The target was antibiotic biosynthesis monooxygenase from Actinomycetes.

Target sequence: MIVRMWEATIAPGRYDEAVEWVRRDLVKRALFTAGCMAAEILVHEGSPASVVLLTRWDVAPVFAEGPPDGMFVRARAQHLQTLRPDIA

Starting antibody Fv, numbered sequentially along each chain: VH: QVQLVQSGAEVKKPGSSVKVSCKASGGTFSNSLVSWVRQAPGQGLEWMGGIVPNFDIANYAQKFQGRVTITADESTSTAYMELSSLRSEDTAVYYCARSLLFGPANLEIWGQGTMVTVSS VL: DIQMTQSPSTLSASVGDRVTITCRASRDISKALAWYQQKPGKAPKLLIYLASRLQSGVPSRFSGSGSGTEFTLTISSLQPDDFATYYCQQTYSYEGYTFGGGTKVEIK

In silico complex, binder last:
């Protein structure tokens, strides 16, 4: 199982707009992409604000978040391999 | 065994709307992606859109954006597809089909199809 | 939008023949491809998912292969029940799950 961690710093003054885009548009894109097993949104309402989308995949996705111009001051994604004890 | 049972055939006039229902029999829409696929007479298959009922999130093919609305009622295990501003080229069999949410998105279970005829 | 091109559009074959149908994607779709069989007046039936995985209850004479942009469905020994139209579908793009144009397999 592969976890894609997308993390982004939200541009000043755009927190509500950015979270709405993640909740409505980005999560939709993930749910309708083959192999998506789970999605979880994490937010930090700070200065600067940030958002993380964790998605779980049975195969490595070819997936791009494609954020709107100017909504995030930075963003990155990485694929992580799950390391867990094999417990029945 | 989940079966998808669709509403009956419809004859509609241009400019009107049609709403087709798709009920899960013998099961629920839990962890489902419910798609709508149409097929004009003698033509191929065309994915119109789908819904994830437990999230109430729908997605539409660009061709149908603005004319199609897909909804679901978890309490009755029924999905609906409404197509507005009907034209003669919308004459087709409309299928609902289910895939597992968080799966490969292949359409495992299909409804029997609903013929919609648009004629003046 | 990912275009799916099937070939041939029509195929004439005899019982016992080995049949191969090809599907090509306009972009790399990894293994996110399904194959369906459809008989006249009936809903499609899933045969293969993730390019090569056989759906439960589908006869083992059906097999799928490919990755990236080129995929094949093979029927190793055609049976009378296999005369039908076959469709591929990309299950990769959230923008729409595009079908190929279909391949009608007819009795020779």

All structures and binding effects described here came from computational prediction, and none was measured.

## Mutant 1

Heavy-chain p.Gly50Leu + light-chain p.Tyr97Phe was predicted to impair binding relative to the starting design, which served as the first lead. The swaps added a branched side chain to CDR-H2 and removed a hydroxyl from CDR-L3. Neither antibody could be placed reliably on the target, so contacts offered no explanation, and the effects of the two swaps could not be separated.

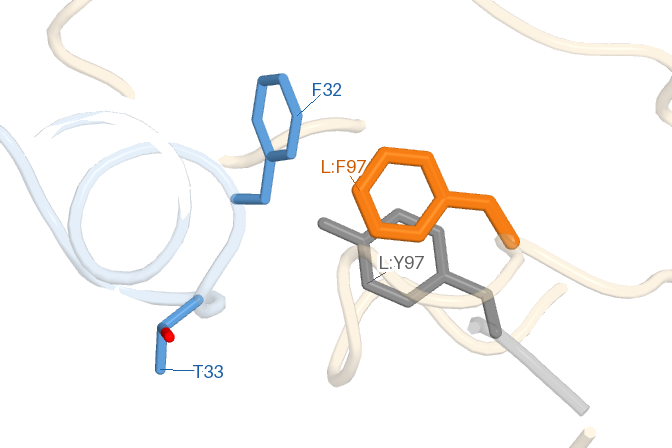
Light-chain p.Tyr97Phe is shown with target Phe32 and Thr33, with the old side chain gray, the new one orange and target residues blue, as in all close-ups. These views use one predicted model apiece and draw its polar contacts as dashes; the text follows the consensus of the predictions, so the two can differ.

## Mutant 2

Heavy-chain p.Gly50Leu + light-chain p.Tyr94Asn scored below the current lead. Here the CDR-H2 leucine came with a small amide in place of a CDR-L3 aromatic ring, and the binding mode remained uncertain. Leucine was common to both mutants so far, which cast suspicion on it without isolating its effect.

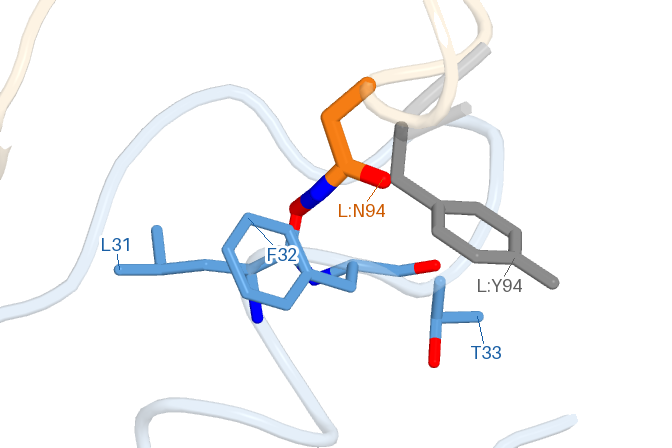
Light-chain p.Tyr94Asn is shown with target Leu31, Phe32 and Thr33, with the old binder overlaid on the new pose.

## Mutant 3

Heavy-chain p.Gly50Arg was computed to be unfavorable. This single swap put a long, positively charged side chain where CDR-H2 had none. Crowding was a plausible cause, although there was no dependable model of the complex to confirm it.

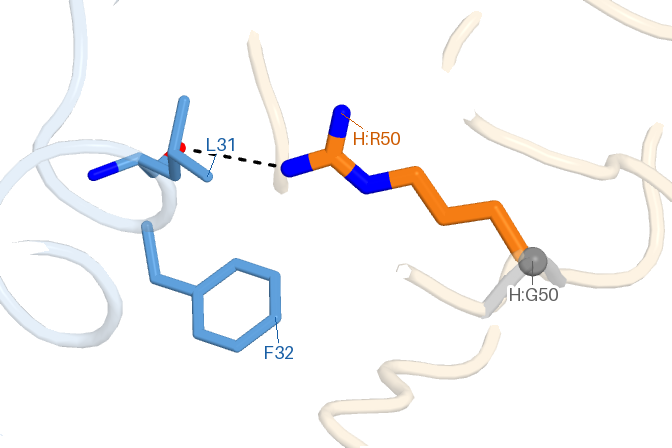
Heavy-chain p.Gly50Arg is shown with target Leu31 and Phe32, with the old binder overlaid on the new pose.

## Mutant 4

Light-chain p.Tyr97Met was predicted to be neutral. A flexible thioether replaced the CDR-L3 phenol, giving up both the ring and its hydrogen-bonding hydroxyl. With the docking still unresolved, this said little about what the position preferred, and tyrosine stayed.

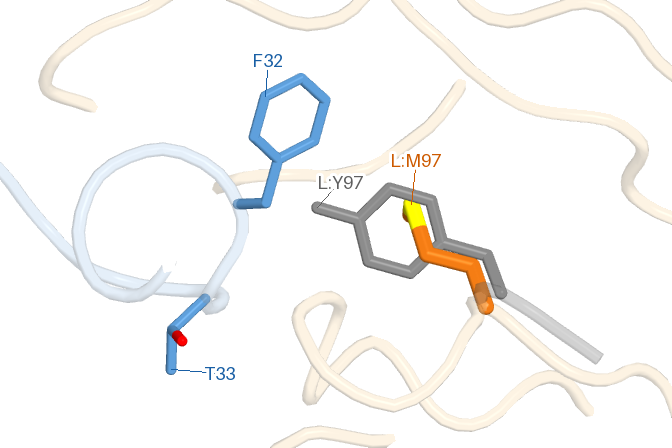
Light-chain p.Tyr97Met is shown with target Phe32 and Thr33.

## Mutant 5

Heavy-chain p.Leu33Trp scored about level with the current lead. Tryptophan offered a much broader hydrophobic surface in CDR-H1, but the extra bulk did not settle the antibody into a defined position on the target. The swap was not kept.

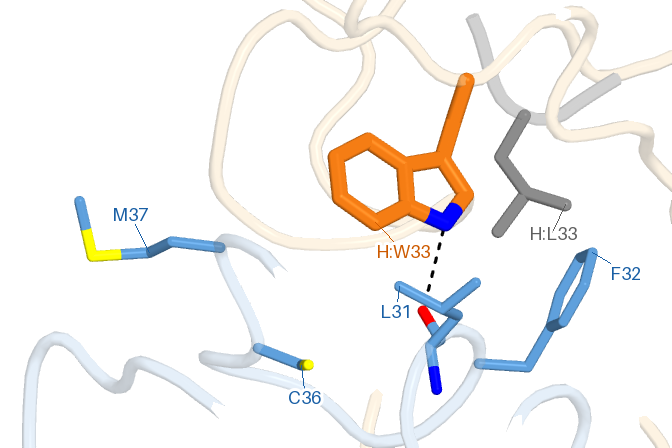
Heavy-chain p.Leu33Trp is shown with target Leu31, Phe32, Cys36 and Met37.

## Mutant 6

Heavy-chain p.Leu101Tyr + light-chain p.Tyr92Val left predicted binding essentially unchanged. CDR-H3 gained an aromatic ring while CDR-L3 lost one. No trustworthy contacts emerged to show whether both swaps were harmless or one offset the other, and neither was carried forward.

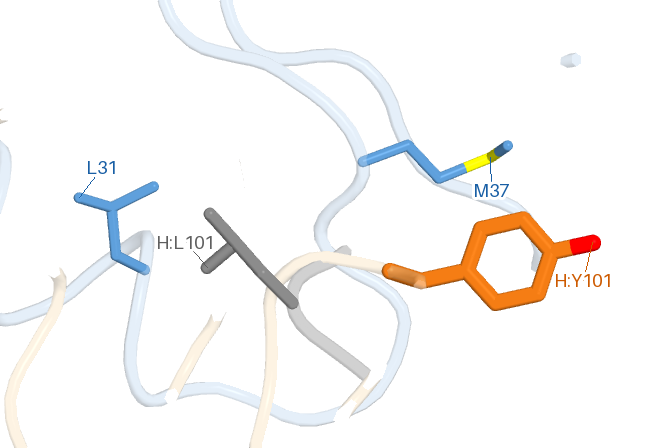
Heavy-chain p.Leu101Tyr is shown with target Leu31 and Met37.

## Mutant 7

With heavy-chain p.Ile57Glu + p.Leu101Val, the antibody was less likely to bind, by the model. One swap made a hydrophobic CDR-H2 position acidic, and the other shortened a CDR-H3 side chain. Both reduced the nonpolar surface available for burial, but the placement was too uncertain to blame either.

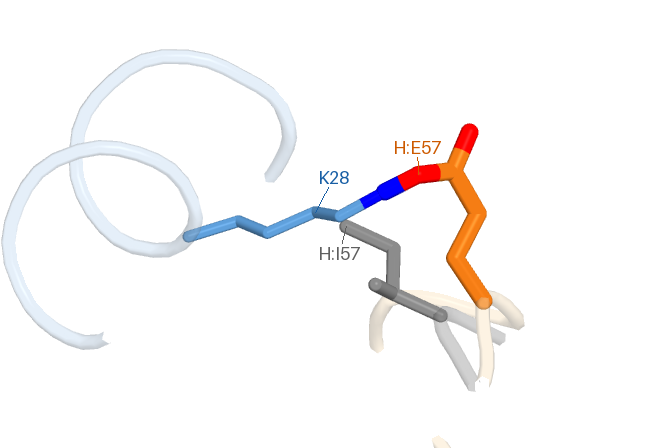
Heavy-chain p.Ile57Glu is shown with target Lys28, with the old binder overlaid on the new pose.

## Mutant 8

Heavy-chain p.Asn59Tyr was predicted to be deleterious. A compact amide in CDR-H2 became a large aromatic ring. The position may have had little room for it, though that inference had no reliable contacts to support it.

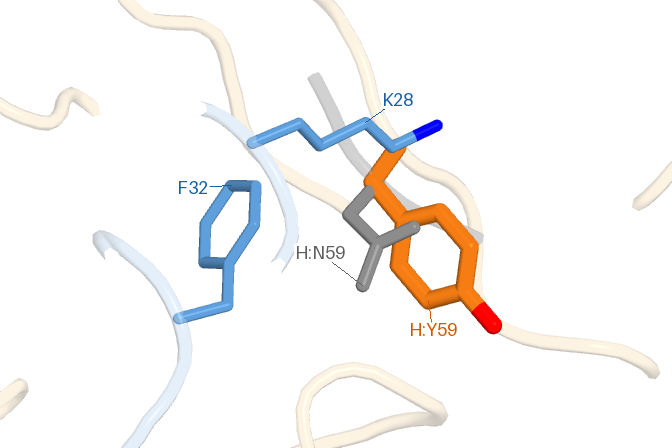
Heavy-chain p.Asn59Tyr is shown with target Lys28 and Phe32.

## Mutant 9

Heavy-chain p.Gly50Glu scored below the current lead, and its orientation on the target was again unresolved. Positive and negative side chains had now each been unfavorable at this CDR-H2 position, as had both mutants carrying leucine. That pattern suggested a need for glycine's small size or backbone freedom, whatever the charge. The starting design remained the lead.

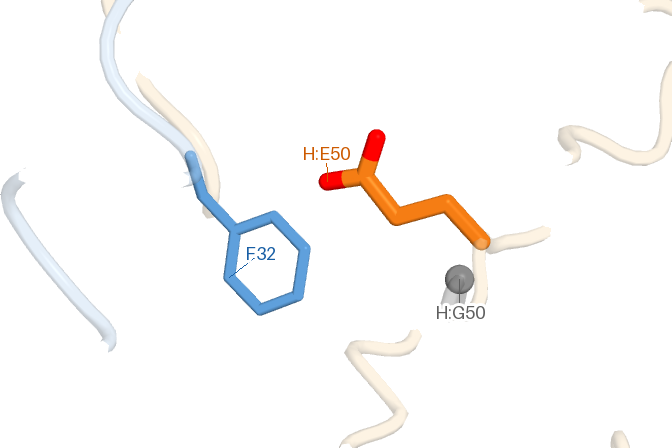
Heavy-chain p.Gly50Glu is shown with target Phe32.

## Mutant 10

Light-chain p.Tyr92His was predicted to improve binding and became the current lead. The tyrosine version had lacked a credible binding mode, whereas the new CDR-L3 histidine lay against target Val62 and hydrogen-bonded to its backbone. A smaller ring with polar nitrogens may have suited that exposed main chain. Valine, tried here earlier alongside another swap, had no side-chain group able to make such a bond.

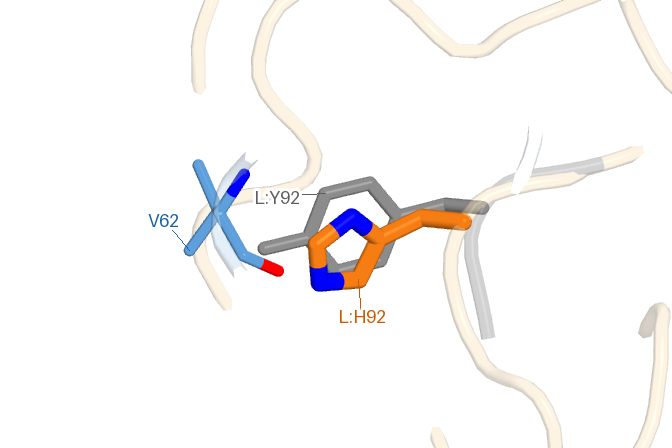
Light-chain p.Tyr92His is shown with target Val62.

## Mutant 11

Heavy-chain p.Ala105Leu scored far above the current lead and replaced it, keeping light-chain His92. Alanine at this CDR-H3 position had reached only target Ala34, while leucine spanned target Phe32, Thr33 and Ala34, where a helix ran into a loop.

Contacts also appeared elsewhere: heavy-chain Val52 and Leu101 met target Leu31, and light-chain Tyr94 met target Phe63. The longer nonpolar side chain probably filled a gap and helped seat the neighboring loops around the hydrophobic end of the helix.

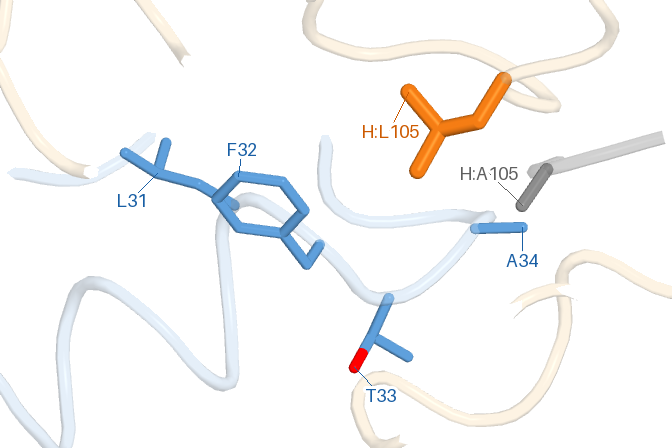
Heavy-chain p.Ala105Leu is shown with target Leu31, Phe32, Thr33 and Ala34.

## Mutant 12

Light-chain p.Tyr94Asp was computed to be unfavorable, and tyrosine was retained. The CDR-L3 tyrosine had rested against target Arg29, Phe32 and Phe63. Aspartate still touched Arg29 and Phe32 but no longer reached Phe63, and it formed no salt bridge with the arginine. A short, charged group was probably a poor substitute for a ring beside these aromatic residues. The earlier mutant with asparagine here fitted that reading, although it had carried a second swap.

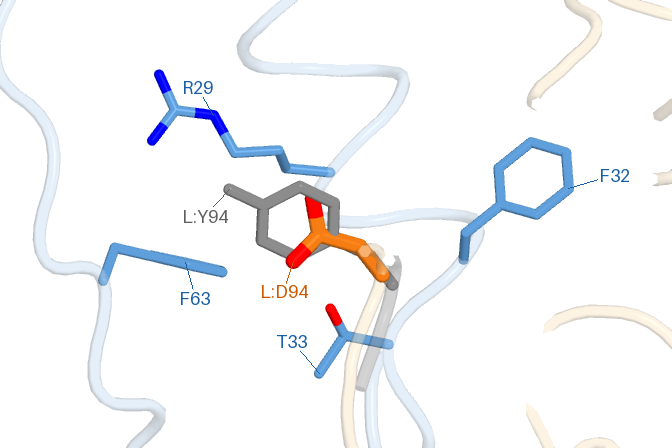
Light-chain p.Tyr94Asp is shown with target Arg29, Phe32, Thr33 and Phe63.

## Mutant 13

Heavy-chain p.Phe55Leu was predicted to be neutral and was not adopted. The CDR-H2 backbone kept its hydrogen bond to target Arg23, but leucine lost the ring's contacts with target Val27 and Leu31. Heavy-chain Val52 also parted from target Leu31, and heavy-chain Ile57 from target Val27. The contacts did not explain why so much lost packing cost so little, though the surviving bond needed no particular side chain.

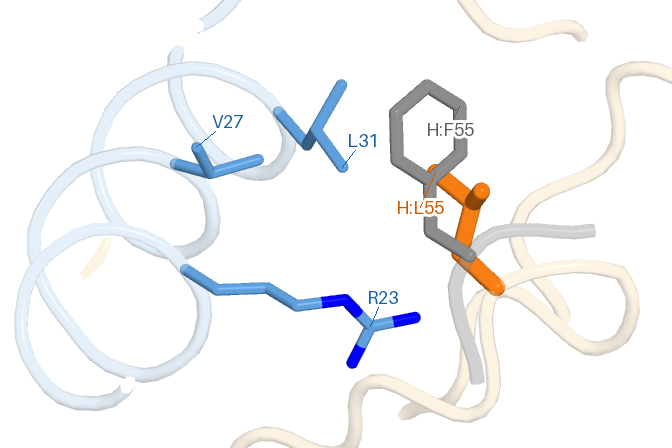
Heavy-chain p.Phe55Leu is shown with target Arg23, Val27 and Leu31.

## Mutant 14

With light-chain p.Ser93Arg, the antibody was about as likely to bind as the current lead, by the model. Serine at this CDR-L3 position had only grazed target Phe32, and arginine did the same. The side chain probably faced mostly solvent, where added length and charge found no partner. Serine stayed.

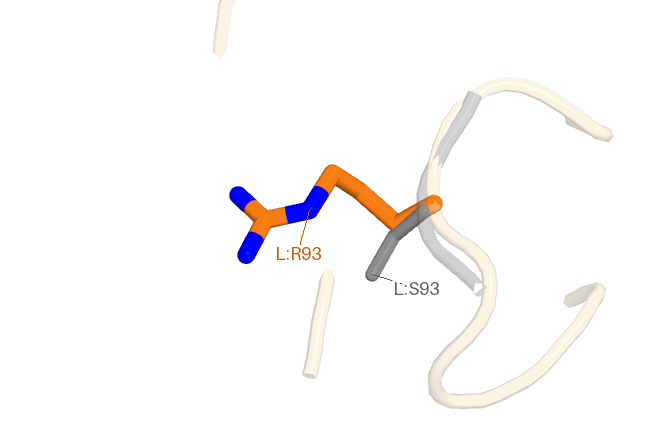
Light-chain p.Ser93Arg is shown with no target residue close enough to be drawn.

## Mutant 15

Light-chain p.Thr91Gln scored about the same as the current lead and was set aside. Both residues made the same main-chain hydrogen bond from CDR-L3 to the backbone of target Ala34, which may explain the tolerance. Heavy-chain Gly103 lost its backbone bond with target Gly35, and light-chain Tyr94 lost touch with target Phe63. Neither contact therefore seemed essential, and losing Phe63 was probably not the whole reason aspartate had fared poorly at light-chain position 94.

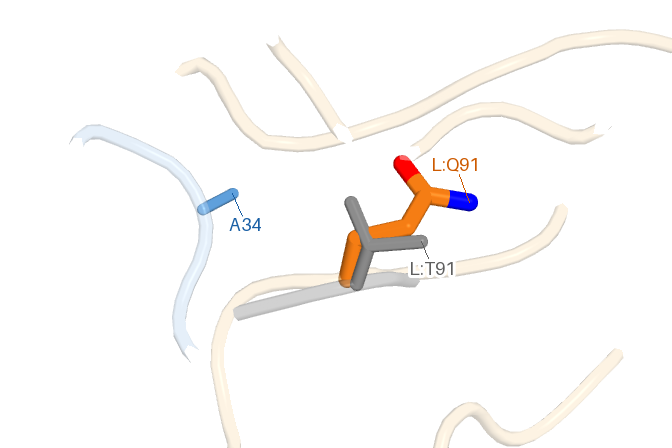
Light-chain p.Thr91Gln is shown with target Ala34.

## Mutant 16

Heavy-chain p.Asn59Gly + p.Phe102His was predicted to impair binding severely. In the current lead, Asn59 of CDR-H2 had lain against target Lys28 and Phe32, while Phe102 of CDR-H3 had covered target Leu31, Cys36, Met37 and Ala38. After the swaps, the model could no longer place the antibody with confidence.

Glycine removed a side chain from the helix face, and histidine brought a more polar ring to a largely nonpolar patch. Either change could have undermined the interface, and the pair was dropped.

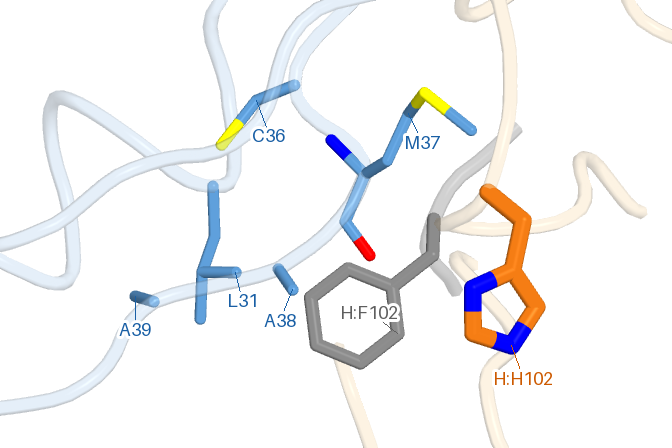
Heavy-chain p.Phe102His is shown with target Leu31, Cys36, Met37, Ala38 and Ala39.

## Mutant 17

Heavy-chain p.Leu101Ser + p.Leu105Ala scored far below the current lead, so both CDR-H3 leucines stayed. Leu101 had contacted target Leu31, whereas serine only brushed target Met37. Leu105 had covered target Phe32, Thr33 and Ala34, whereas alanine was left at the margin of Ala34. Between them, heavy-chain Phe102 came away from target Leu31, Cys36 and Ala38.

A new contact between heavy-chain Phe55 and target Ala39, and a salt bridge from light-chain Arg53 to target Asp58, did not compensate. Undoing the earlier gain at position 105 plausibly accounted for much of the decline, but the serine's share was unknown.

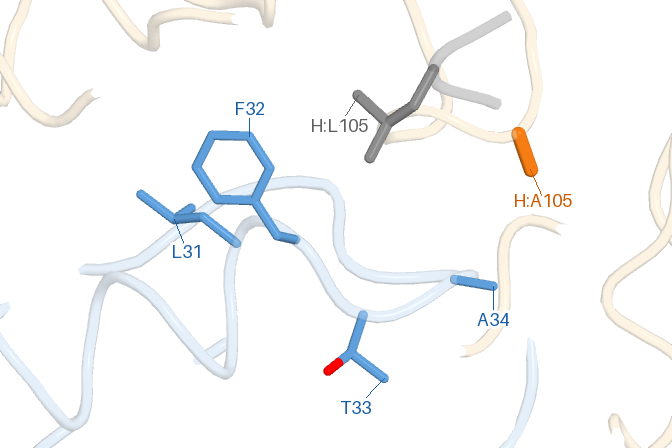
Heavy-chain p.Leu105Ala is shown with target Leu31, Phe32, Thr33 and Ala34.

## Mutant 18

Heavy-chain p.Leu33Ile + light-chain p.Thr91Asp was predicted to be beneficial, and both swaps entered the lead. The CDR-H1 isoleucine kept leucine's contact with target Phe32. In CDR-L3, aspartate made only glancing contact with target Ala34, and the backbone hydrogen bond to that residue passed from light-chain position 91 to His92.

Heavy-chain Phe102 extended its reach to target Ala39. Meanwhile heavy-chain Leu101 left target Leu31, heavy-chain Leu105 left target Phe32, and heavy-chain Gly103 lost its bond with target Gly35. A subtle reseating of the loops may have improved the fit, but these mixed changes gave no clear explanation, and neither swap had been tried alone.

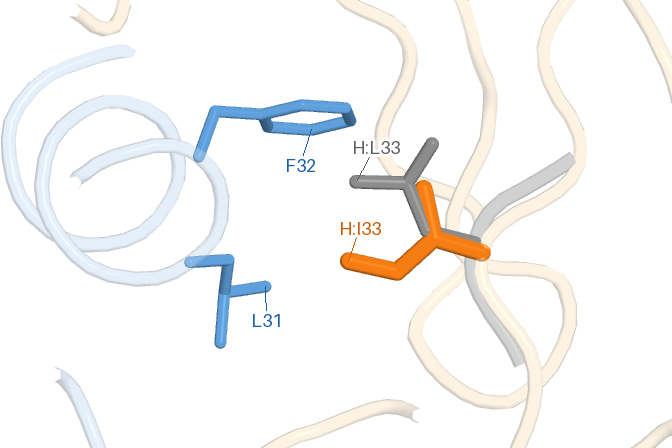
Heavy-chain p.Leu33Ile is shown with target Leu31 and Phe32.

## The final design

The best design overall was mutant 18, carrying heavy-chain p.Leu33Ile + p.Ala105Leu and light-chain p.Thr91Asp + p.Tyr92His. It was far more likely to bind than the starting design, by the model, and its interface was predicted with confidence.

Final sequence: VH: QVQLVQSGAEVKKPGSSVKVSCKASGGTFSNSIVSWVRQAPGQGLEWMGGIVPNFDIANYAQKFQGRVTITADESTSTAYMELSSLRSEDTAVYYCARSLLFGPLNLEIWGQGTMVTVSS VL: DIQMTQSPSTLSASVGDRVTITCRASRDISKALAWYQQKPGKAPKLLIYLASRLQSGVPSRFSGSGSGTEFTLTISSLQPDDFATYYCQQDHSYEGYTFGGGTKVEIK

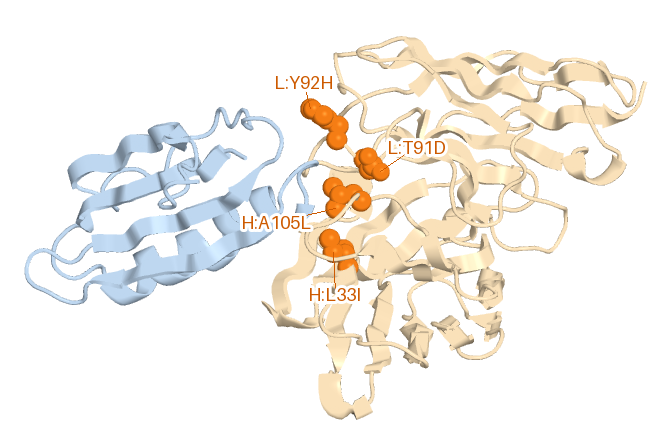
The whole final complex is shown with the target pale blue, the binder pale orange and the side chains that differ from the start as orange spheres.

## What the predictions favored

The predictions favored hydrophobic coverage of the helix end at target Leu31 and Phe32 and of the loop and strand beyond it. Heavy-chain Phe102 supplied a nonpolar ring across target Leu31 and Cys36 through Ala39. Heavy-chain Leu105, the source of the clearest single-swap gain, supplied aliphatic bulk over target Thr33 and Ala34. Target Phe32 was surrounded by aliphatic heavy-chain Ile33 and Val52, compact heavy-chain Asn59, and aromatic light-chain Tyr94 and Tyr97, the last also hydrogen-bonding to its backbone.

Farther along the helix, heavy-chain Ile57 lay against target Arg23, Val27 and Lys28, while the backbones of heavy-chain Phe55 and Asp56 bonded to target Arg23 and Arg24, respectively. Histidine was preferred to tyrosine at light-chain position 92, although its final hydrogen bond was through the main chain to target Ala34 and its early contact with target Val62 did not persist. Heavy-chain position 55 and light-chain positions 91 and 93 tolerated the alternatives tried.

The predictions argued against replacing heavy-chain Gly50, putting tyrosine at heavy-chain position 59, or making light-chain position 94 small and acidic. The steepest computed losses came from paired swaps that stripped nonpolar surface from CDR-H3, so the model favored keeping that loop large and hydrophobic where it met the target.